Tuning a minibinder against a HmuY family protein

The starting design is a helical minibinder of 90 residues, modelled against a HmuY family protein from Capnocytophaga. All structures and outcomes here come from computation, and no affinity has been measured.

Target sequence: MKLRFVTAALLAGMTLLTVGCNKEKNEPETPTDPYLGYKNLDVKAGNVKEIANLKANTDGEWVYYSLTKGVVEVTTATPTVSNWDVAFSRYHVKTNSGTSGKGQGGAVKTAETDLSKVATASVTASYTVDKPLNVSSFGGGKPGQSRISASPIFEIGHGEGFWSMVKEGILKQAAQKFAEKTVPNFKNLPDAQKETIVNGLIPTLEQNIKPSLVHDNGWLTMDYAQGAVAPTYKYNNWVYEIKTHDGKFAKIQLTDYKNQKNQTGYVTFKYALAKEDGKY

Starting design: MRFYDEEEEKEYREMGLDIAEIVMAALRRIDELDEIDEGDDEEKNLKYARVLASAIVAAFRIDGMDVDDYDVQEDIYLLALKIVKFYRGL

Folding the sequences together gives this model.
């Protein structure tokens, strides 16, 4: 019995659209430098800056961003500069800390969804540093590719529709393999008894797997409508605080993952650097 | 596509396998690899998650799901990794 899916037109946002010739509007699809409007900034503490449609969708690349100067480097390797504060690759986020860099960075999630309600930097909070994350993206699609270094604080969650897609045919097979390894003489049991045992294990697998996948604690939640062949993205609008490479404080809110052409992997965010007195 | 093997999908189509049969074949291969591979359990989990993810991508593609999106494939990999860690950690 097959899993039921709706055959549909591609929703991945991979459709190329003709871009009108005009001034820079932070939506380039041309062979020009897509970061030109994001470089050589001079962002002052206490001012809210919005960055729209930052291109972060190139496979295996990270876009390294200084909260004062804008984009500083784009590379598939360790950055050659040290003055970056945050980096993006699709929905993954780095701070300059831990396994991502030698800076004094880190991140913490606030309970706020309104950037203006975070008025004073959380100077005594415990900021989490970047660590190796157990994902396979950005090292290619081949067996043996490494995991990435990123901030676990920003990492996305999934909705209930995602979980619904995995139940029949995947979770049940894992339960069957588990039963084969743990139930004495399982292969020789009557089929009805095997089925009862396997079905009885499914709640155990769900309890152990689902909570780490299905949550709203990241900056977005990715889900699938019933019968859809492409995901949806819900922006949770959490306000995060980060430390810069040199130990200063910022608040940041990621608000979009798509550009004007509905292509995914374009990040929009608002931020402010704390002033010397710790106020935003 | 990160977790797609064209020859693997072609073989599954020629054999007429459904998703349950494809997933079970991948889990059996993981058991075989686990018996002979040396190394750290975390590295083995990542490797075997790619084996399972490739099978799931192929199975979903055979069923008509559009799996070309990088975010969709990463979801499949994250699911596969959770399954492999649970399955091997018992």
């Amino acid at each position: 019995m097959k899993l039921r899916f709706v055959t549909a037109a591609l929703l991945a946002g991979m459709t190329l659209l003709t871009v009108g010739c005009n001034k820079e509007k932070n939506e380039p699809e041309t062979p020009t430098d897509p970061y030109l409007g994001y470089k050589n900034l001079d962002v002052k503490a206490g001012n809210v800056k919005e960055i729209a449609n930052l291109k972060a969708n190139t496979d295996g690349e990270w876009v390294y961003y200084s909260l004062t100067k804008g984009v500083v480097e784009v590379t598939t390797a360790t950055p050659t500069v040290s003055n970056w504060d945050v980096a993006f690759s699709r929905y993954h986020v780095k701070t300059n800390s831990g396994t991502s860099g030698k800076g004094q960075g880190g991140a913490v999630k606030t309970a706020e969804t309104d950037l203006s309600k975070v008025a004073t930097a959380s100077v005594t909070a415990s900021y989490t540093v970047d660590k190796p994350l157990n994902v396979s993206s950005f090292g290619g699609g081949k067996p043996g590719q490494s995991r990435i270094s990123a901030s676990p604080i920003f990492e996305i969650g999934h909705g209930e529709g995602f979980w619904s897609m995995v139940k029949e045919g995947i979770l049940k097979q894992a339960a069957q393999k588990f039963a084969e390894k743990t139930v004495p003489n399982f292969k020789n049991l009557p089929d009805a008894q095997k089925e009862t045992i396997v079905n009885g294990l499914i709640p155990t697998l769900e309890q152990n797997i689902k909570p780490s996948l299905v949550h709203d604690n990241g900056w977005l939640t990715m889900d699938y409508a019933q019968g859809a062949v492409a995901p949806t993205y819900k922006y949770n609008n959490w306000v995060y605080e980060i430390k810069t490479h040199d130990g200063k404080f910022a608040k940041i809110q990621l608000t979009d993952y798509k550009n004007q052409k509905n292509q995914t992997g374009y990040v929009t965010f608002k931020y402010a650097l704390a002033k010397e007195d710790g106020k935003y | 596509m990160r977790f797609y093997d064209e020859e693997e999908e072609k073989e599954y189509r020629e054999m007429g396998l459904d998703i349950a049969e494809i997933v079970m074949a991948a889990l059996r291969r993981i058991d075989e690899l686990d018996e002979i591979d040396e190394g750290d359990d975390e590295e083995k989990n990542l490797k075997y998650a790619r084996v399972l993810a490739s099978a799931i991508v192929a199975a979903f593609r055979i069923d008509g799901m559009d799996v070309d999106d990088y975010d969709v494939q990463e979801d499949i990999y994250l699911l596969a990794l959770k399954i492999v860690k649970f399955y091997r950690g018992l």

The binder's helix 2 lies against a target helix bearing I170, Q173 and K177, while helix 3 reaches target N134 and R147. Helix 4 runs from target R90, Y91 and H92 across to target L205 and N208, and the binder's N-terminal loop meets target S136 to F138. This design is the first baseline, the best so far, on which new mutations are made.

Q: What happens with I to V at position 56 in helix 3 and L to M at position 78 in helix 4?

A: Predicted affinity is about the same, so the baseline stays. Binder residue 56 still touches target I170, and residue 78 still touches target V135. Both swaps preserve hydrophobic character, which probably suits these nonpolar partners.

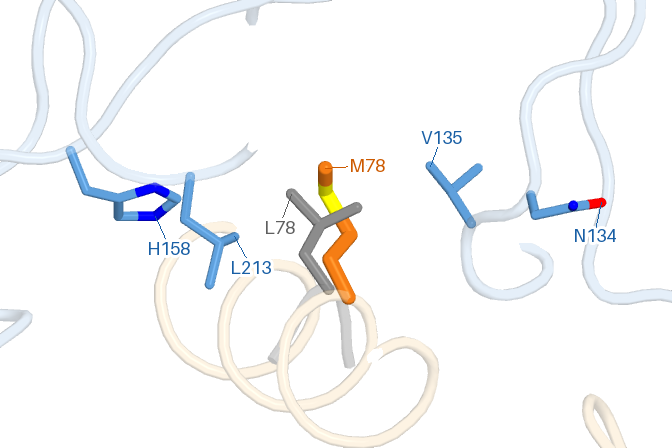
L to M at position 78 near target V135 and L213, with the old side chain gray, the new one orange and target residues blue. Only one of the repeated predictions is pictured each time, with dashes for its possible hydrogen bonds; the text follows the consensus of the predictions, so the two can differ.

Q: How about M to V at position 24 in helix 2 and R to K at position 50 in helix 3?

A: The design ties in silico and is not kept. The shorter binder V24 only grazes the target helix where methionine met Q176 and K177. Binder K50 trades contact with target P143 for hydrogen bonds to the G144 backbone and S146, so gains and losses may cancel.

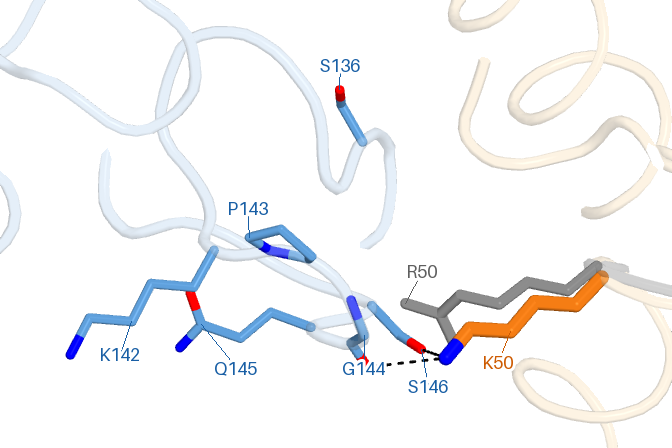
R to K at position 50, near target P143, G144 and S146.

Q: What about two loop mutations, R to Q at position 2 and D to P at position 69?

A: They are expected to hurt and are dropped. Neutral binder Q2 loses arginine's salt bridge to target D59 and most of its contact with S137 and F138. Binder residue 69 hardly meets the target either way, but proline could constrain the approach to helix 4, where binder D71 and V72 lose contacts.

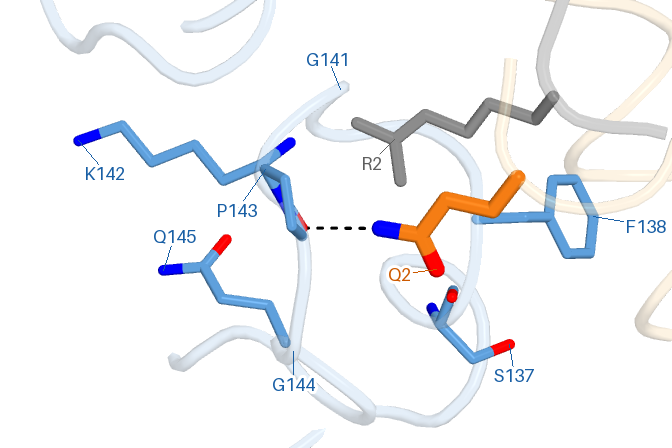
R to Q at position 2 near target S137 and F138, with the old binder laid onto the new pose.

Q: What if the loop before helix 4 takes D to L at position 66 and D to F at position 69?

A: This design is predicted to bind more weakly and is set aside. Binder L66, once a marginal contact, rests on target V229 and forms backbone hydrogen bonds to V229 and Y224, while binder F69 finds little to touch. The binder also repositions, and its D75 loses a hydrogen bond to target Y224, which may contribute.

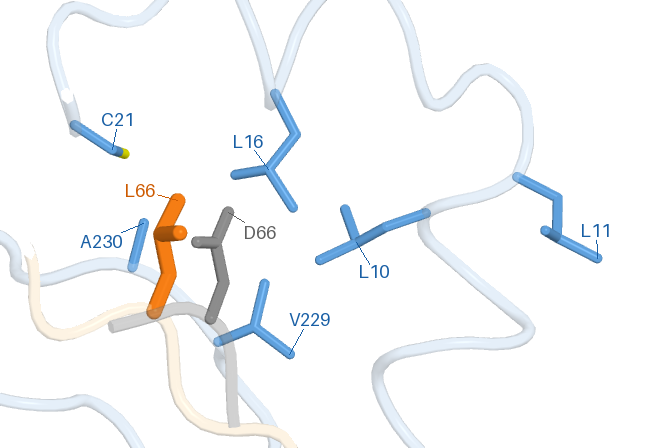
D to L at position 66, near target V229 and A230.

Q: How does helix 4 take D to L at position 71 and Y to D at position 87?

A: Predicted affinity hardly moves, and the baseline stands. Binder L71 gives up a salt bridge to target R90 and hydrogen bonds to Y233 and Y257 for nonpolar contact with Y91, I156 and Y233. In a shifted pose, binder D87 forms salt bridges to target K177 and K181, where tyrosine only leaned. One change may offset the other.

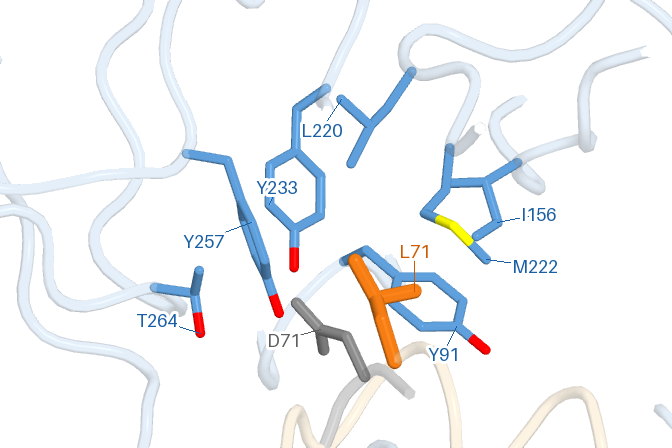
D to L at position 71, among target Y91, I156, Y233 and Y257.

Q: What follows from L to F at position 46 in helix 3 and D to N at loop position 66?

A: The design outperforms in silico and becomes the baseline. Binder F46 keeps leucine's contacts with target N134 and R147 and adds S146, plausibly because a flat ring covers more of this surface. Binder N66 settles against target V229, which aspartate only brushed. Either mutation could be responsible.

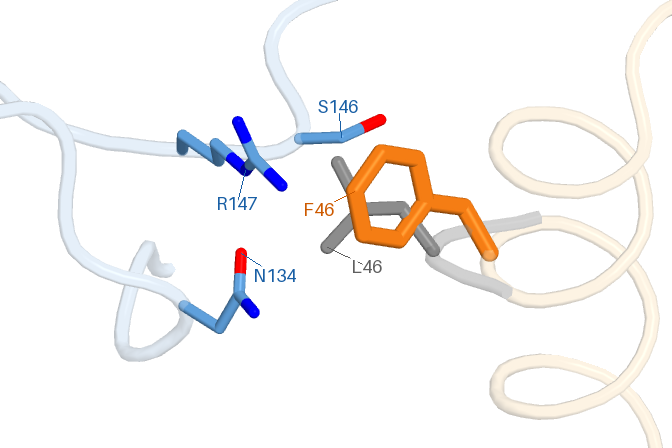
L to F at position 46, beside target N134, S146 and R147.

Q: What about R to D at loop position 2 and F to M at position 86 in helix 4?

A: Predicted affinity is lower, so neither is kept. Binder D2 largely lets go of target F138. Binder F86 lay against target F178, L205 and N208, whereas methionine meets L205 and I209. A flexible chain may fill this mostly hydrophobic patch less well than a ring.

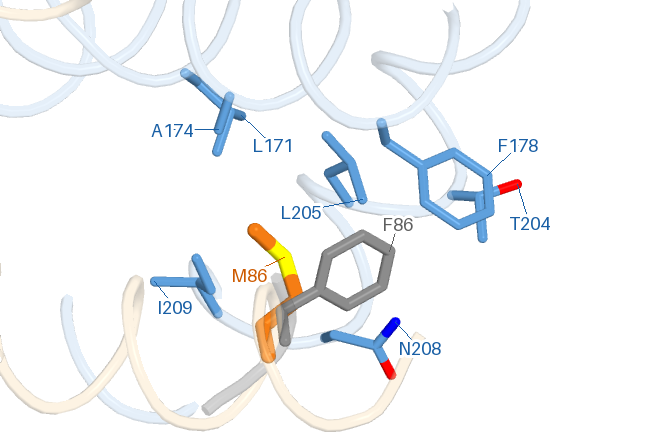
F to M at position 86, near target F178, L205, N208 and I209.

Q: What if the N-terminal loop takes R to Q at position 2 and F to T at position 3?

A: The pair is expected to make little difference and is not adopted. Binder Q2 touches target F138 as arginine did, while the small T3 loses phenylalanine's contact with it. Binder E74 gains a salt bridge to target R90. The ring at position 3 appears dispensable here.

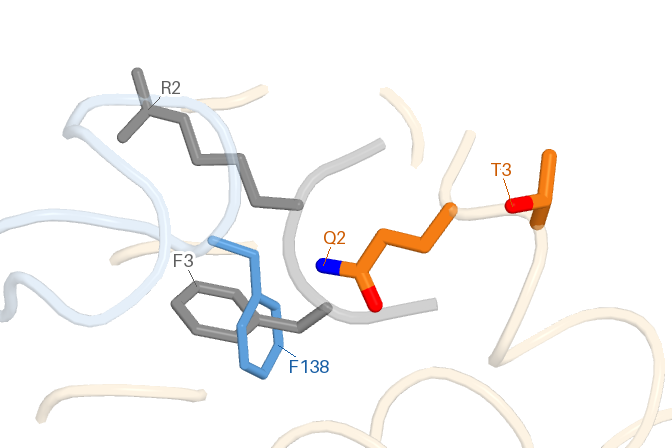
R to Q at position 2 and F to T at position 3 near target F138, with the old binder laid onto the new pose.

Q: How about A to L at position 20 in helix 2 and E to L at position 74 in helix 4?

A: The design is predicted to bind far more weakly and is discarded. In the baseline, binder A20 sits against target Q173, and binder E74 hydrogen bonds to target H92. Leucine might crowd the first site and cannot make that bond at the second, but the new complex is too uncertain to show what happens.

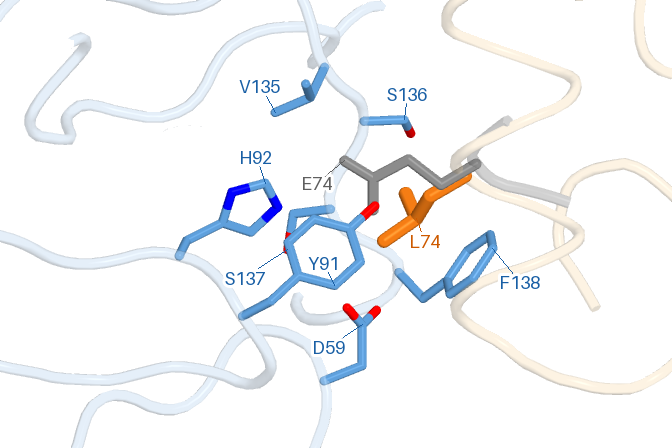
E to L at position 74, near target Y91, H92 and V135.

Q: What comes of R to D at loop position 2 with D to N at position 71 in helix 4?

A: This design underperforms badly in silico, leaving the baseline in place. Binder D2 only skims the loop around target F138. Binder N71 holds on to target Y91 but loses the R90 salt bridge and the hydrogen bonds to Y233 and Y257. That loss is a plausible cause, although the earlier design with leucine here held level, so position 2 may share the cost.

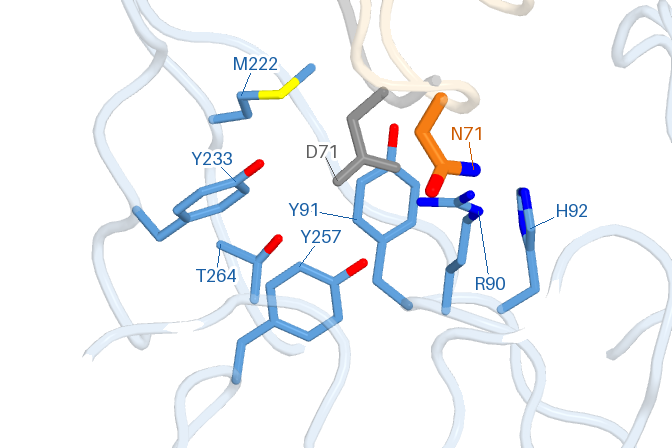
D to N at position 71, among target R90, Y91, Y233 and Y257.

Q: How does helix 3 respond to E to R at position 42 and F to H at position 60?

A: Predicted affinity is much lower, and both are dropped. Binder E42 formed a salt bridge with target R147; arginine puts a second positive charge there, which probably repels it. Binder residue 60 has little target contact before or after, so the contacts do not explain its role.

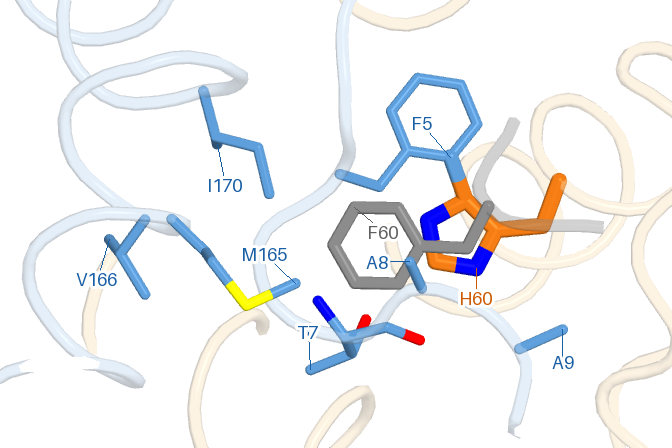
F to H at position 60, with target F5, M165, V166 and I170.

Q: What about L to E at position 78 and L to H at position 79, neighbors in helix 4?

A: The design is predicted to bind far more tightly and becomes the baseline. The leucines touched target L213 and V166, respectively. Now binder E78 hydrogen bonds to target H158, despite the negative E155 nearby, and binder H79 nestles against target H158, F162 and L213. The binder also reseats, bringing helix 2 onto target M165, E168 and G169. The gain may reflect this whole arrangement, and neither mutation is tested alone.

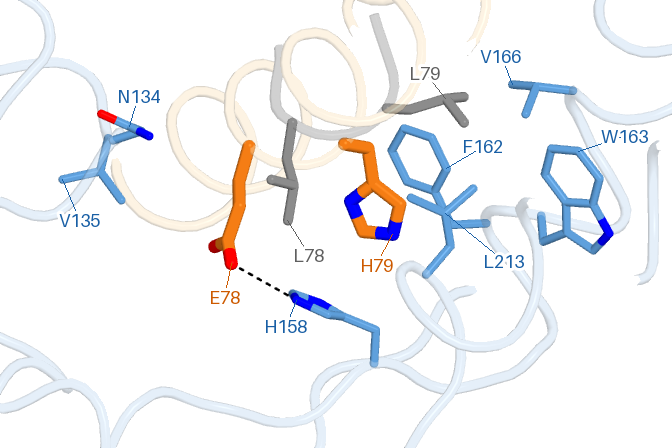
L to E at position 78 and L to H at position 79, near target H158, F162 and L213.

Q: What happens with R to Y at loop position 2 and D to E at position 63 in helix 3?

A: The result is level in silico, so the baseline stays. Binder Y2 exchanges contact with target F138 for contact with P143 and a hydrogen bond to D59. The longer binder E63 loses aspartate's hydrogen bond to the target G227 backbone.

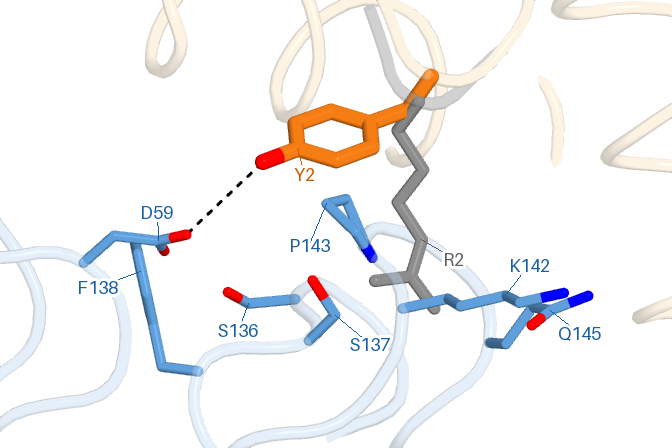
R to Y at position 2, near target D59, F138 and P143.

Q: And R to K at position 28 in helix 2, with D to E at position 63?

A: Predicted affinity is essentially unchanged, and neither is carried forward. Binder K28 still touches target Q173 but lacks arginine's hydrogen bond, and binder E63 again loses target G227. Neither bond seems essential.

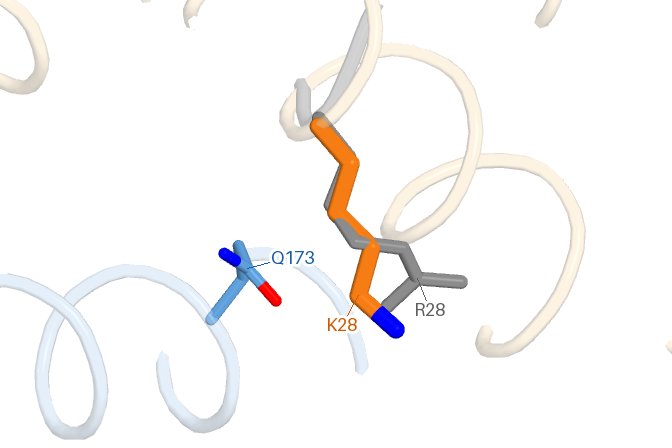
R to K at position 28, beside target Q173.

Q: What if helix 4 takes E to M at position 74 and R to K at position 88?

A: The mutations are expected to hurt and are left out. Binder E74 had a salt bridge to target R90 and hydrogen bonds to Y91 and H92; methionine merely rests against Y91, S136 and F138. Binder residue 88 only grazes target K177 in either form, making the lost polar bonds the likelier cause.

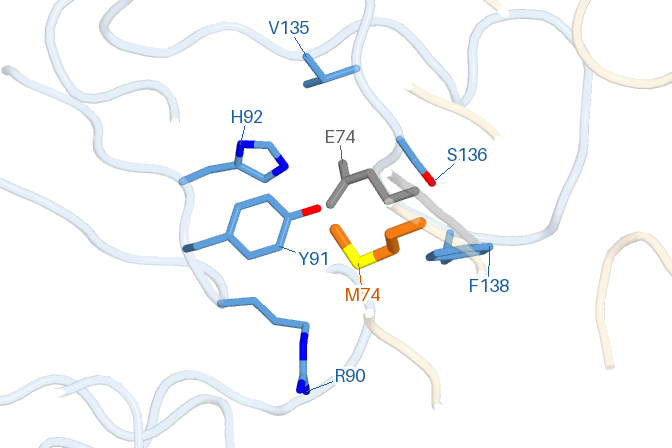
E to M at position 74, among target R90, Y91, H92 and F138.

Q: How about Y to E at position 87 in helix 4 and L to M at position 90 in the terminal loop?

A: The design is predicted to bind much more weakly and is not kept. Binder Y87 lay along target Q173, A174 and K177, hydrogen bonding to Q173, but glutamate retains only A174. Binder M90 keeps target F178 while losing A174 and a backbone hydrogen bond to K181. The binder moves, and helix 2 loses contacts it had gained. Aspartate at 87 was tolerated in an earlier pose, so charge alone is an unlikely explanation.

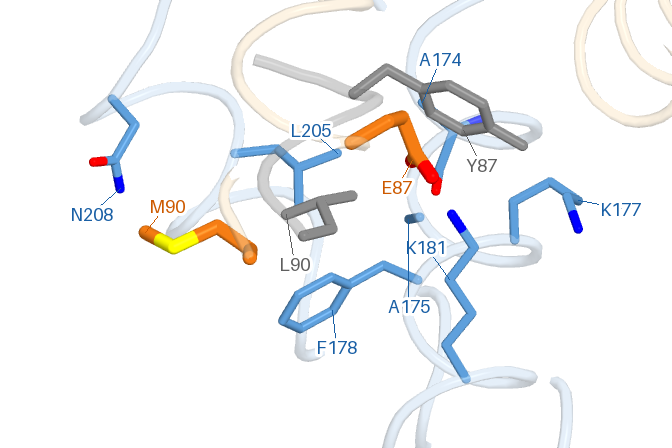
Y to E at position 87 and L to M at position 90, near target A174, K177, F178 and K181.

Q: What about V to P at position 23 in helix 2 and Y to D at position 70 in helix 4?

A: Predicted affinity is similar, and the baseline holds. Binder P23 keeps target I170 and swaps G169 for V166. Binder D70 stays against target R90, loses F138 and brings its negative charge near D59. The contacts do not explain why a helical proline and this charge are tolerated.

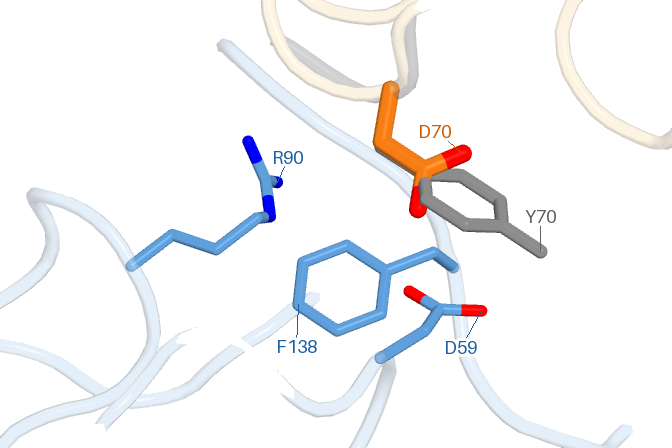
Y to D at position 70, near target D59, R90 and F138.

The best design overall carries L to F at position 46, D to N at position 66, L to E at position 78 and L to H at position 79. Its predicted affinity is far higher than the starting design's, and its interface is modelled with confidence.

Final design: MRFYDEEEEKEYREMGLDIAEIVMAALRRIDELDEIDEGDDEEKNFKYARVLASAIVAAFRIDGMNVDDYDVQEDIYEHALKIVKFYRGL

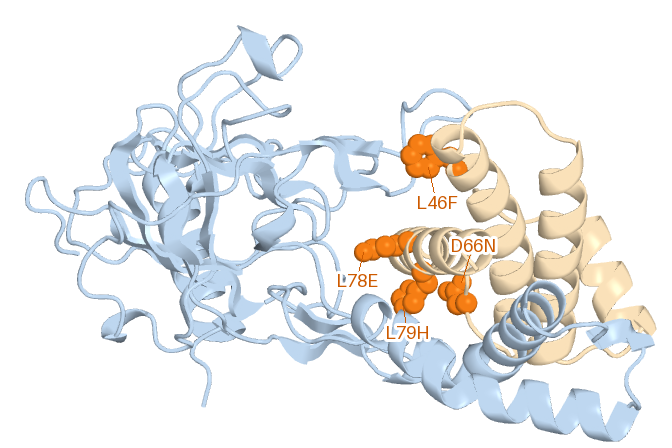
The final complex, with the target pale blue, the binder pale orange and side chains that differ from the start as orange spheres.

Since mutations come in pairs, preferences at single positions are inferences. The predictions favor a binder whose helix 4 carries much of the interface: acidic D71 and E74 facing target R90 and its aromatic neighbors, and polar E78 with the H79 ring around target H158 and F162. Further along, they favor bulky binder F86, Y87 and L90 against the target helices bearing A174, F178 and L205. Elsewhere they favor acidic binder E42 and aromatic F46 beside target R147, and neutral binder N66 at target V229.

Binder positions 3, 28 and 63 look more forgiving. The predictions argue against a positive charge at binder position 42, a hydrophobic residue at 74, aspartate at 2, and proline or phenylalanine at 69, and they suggest caution about adding bulk at 20.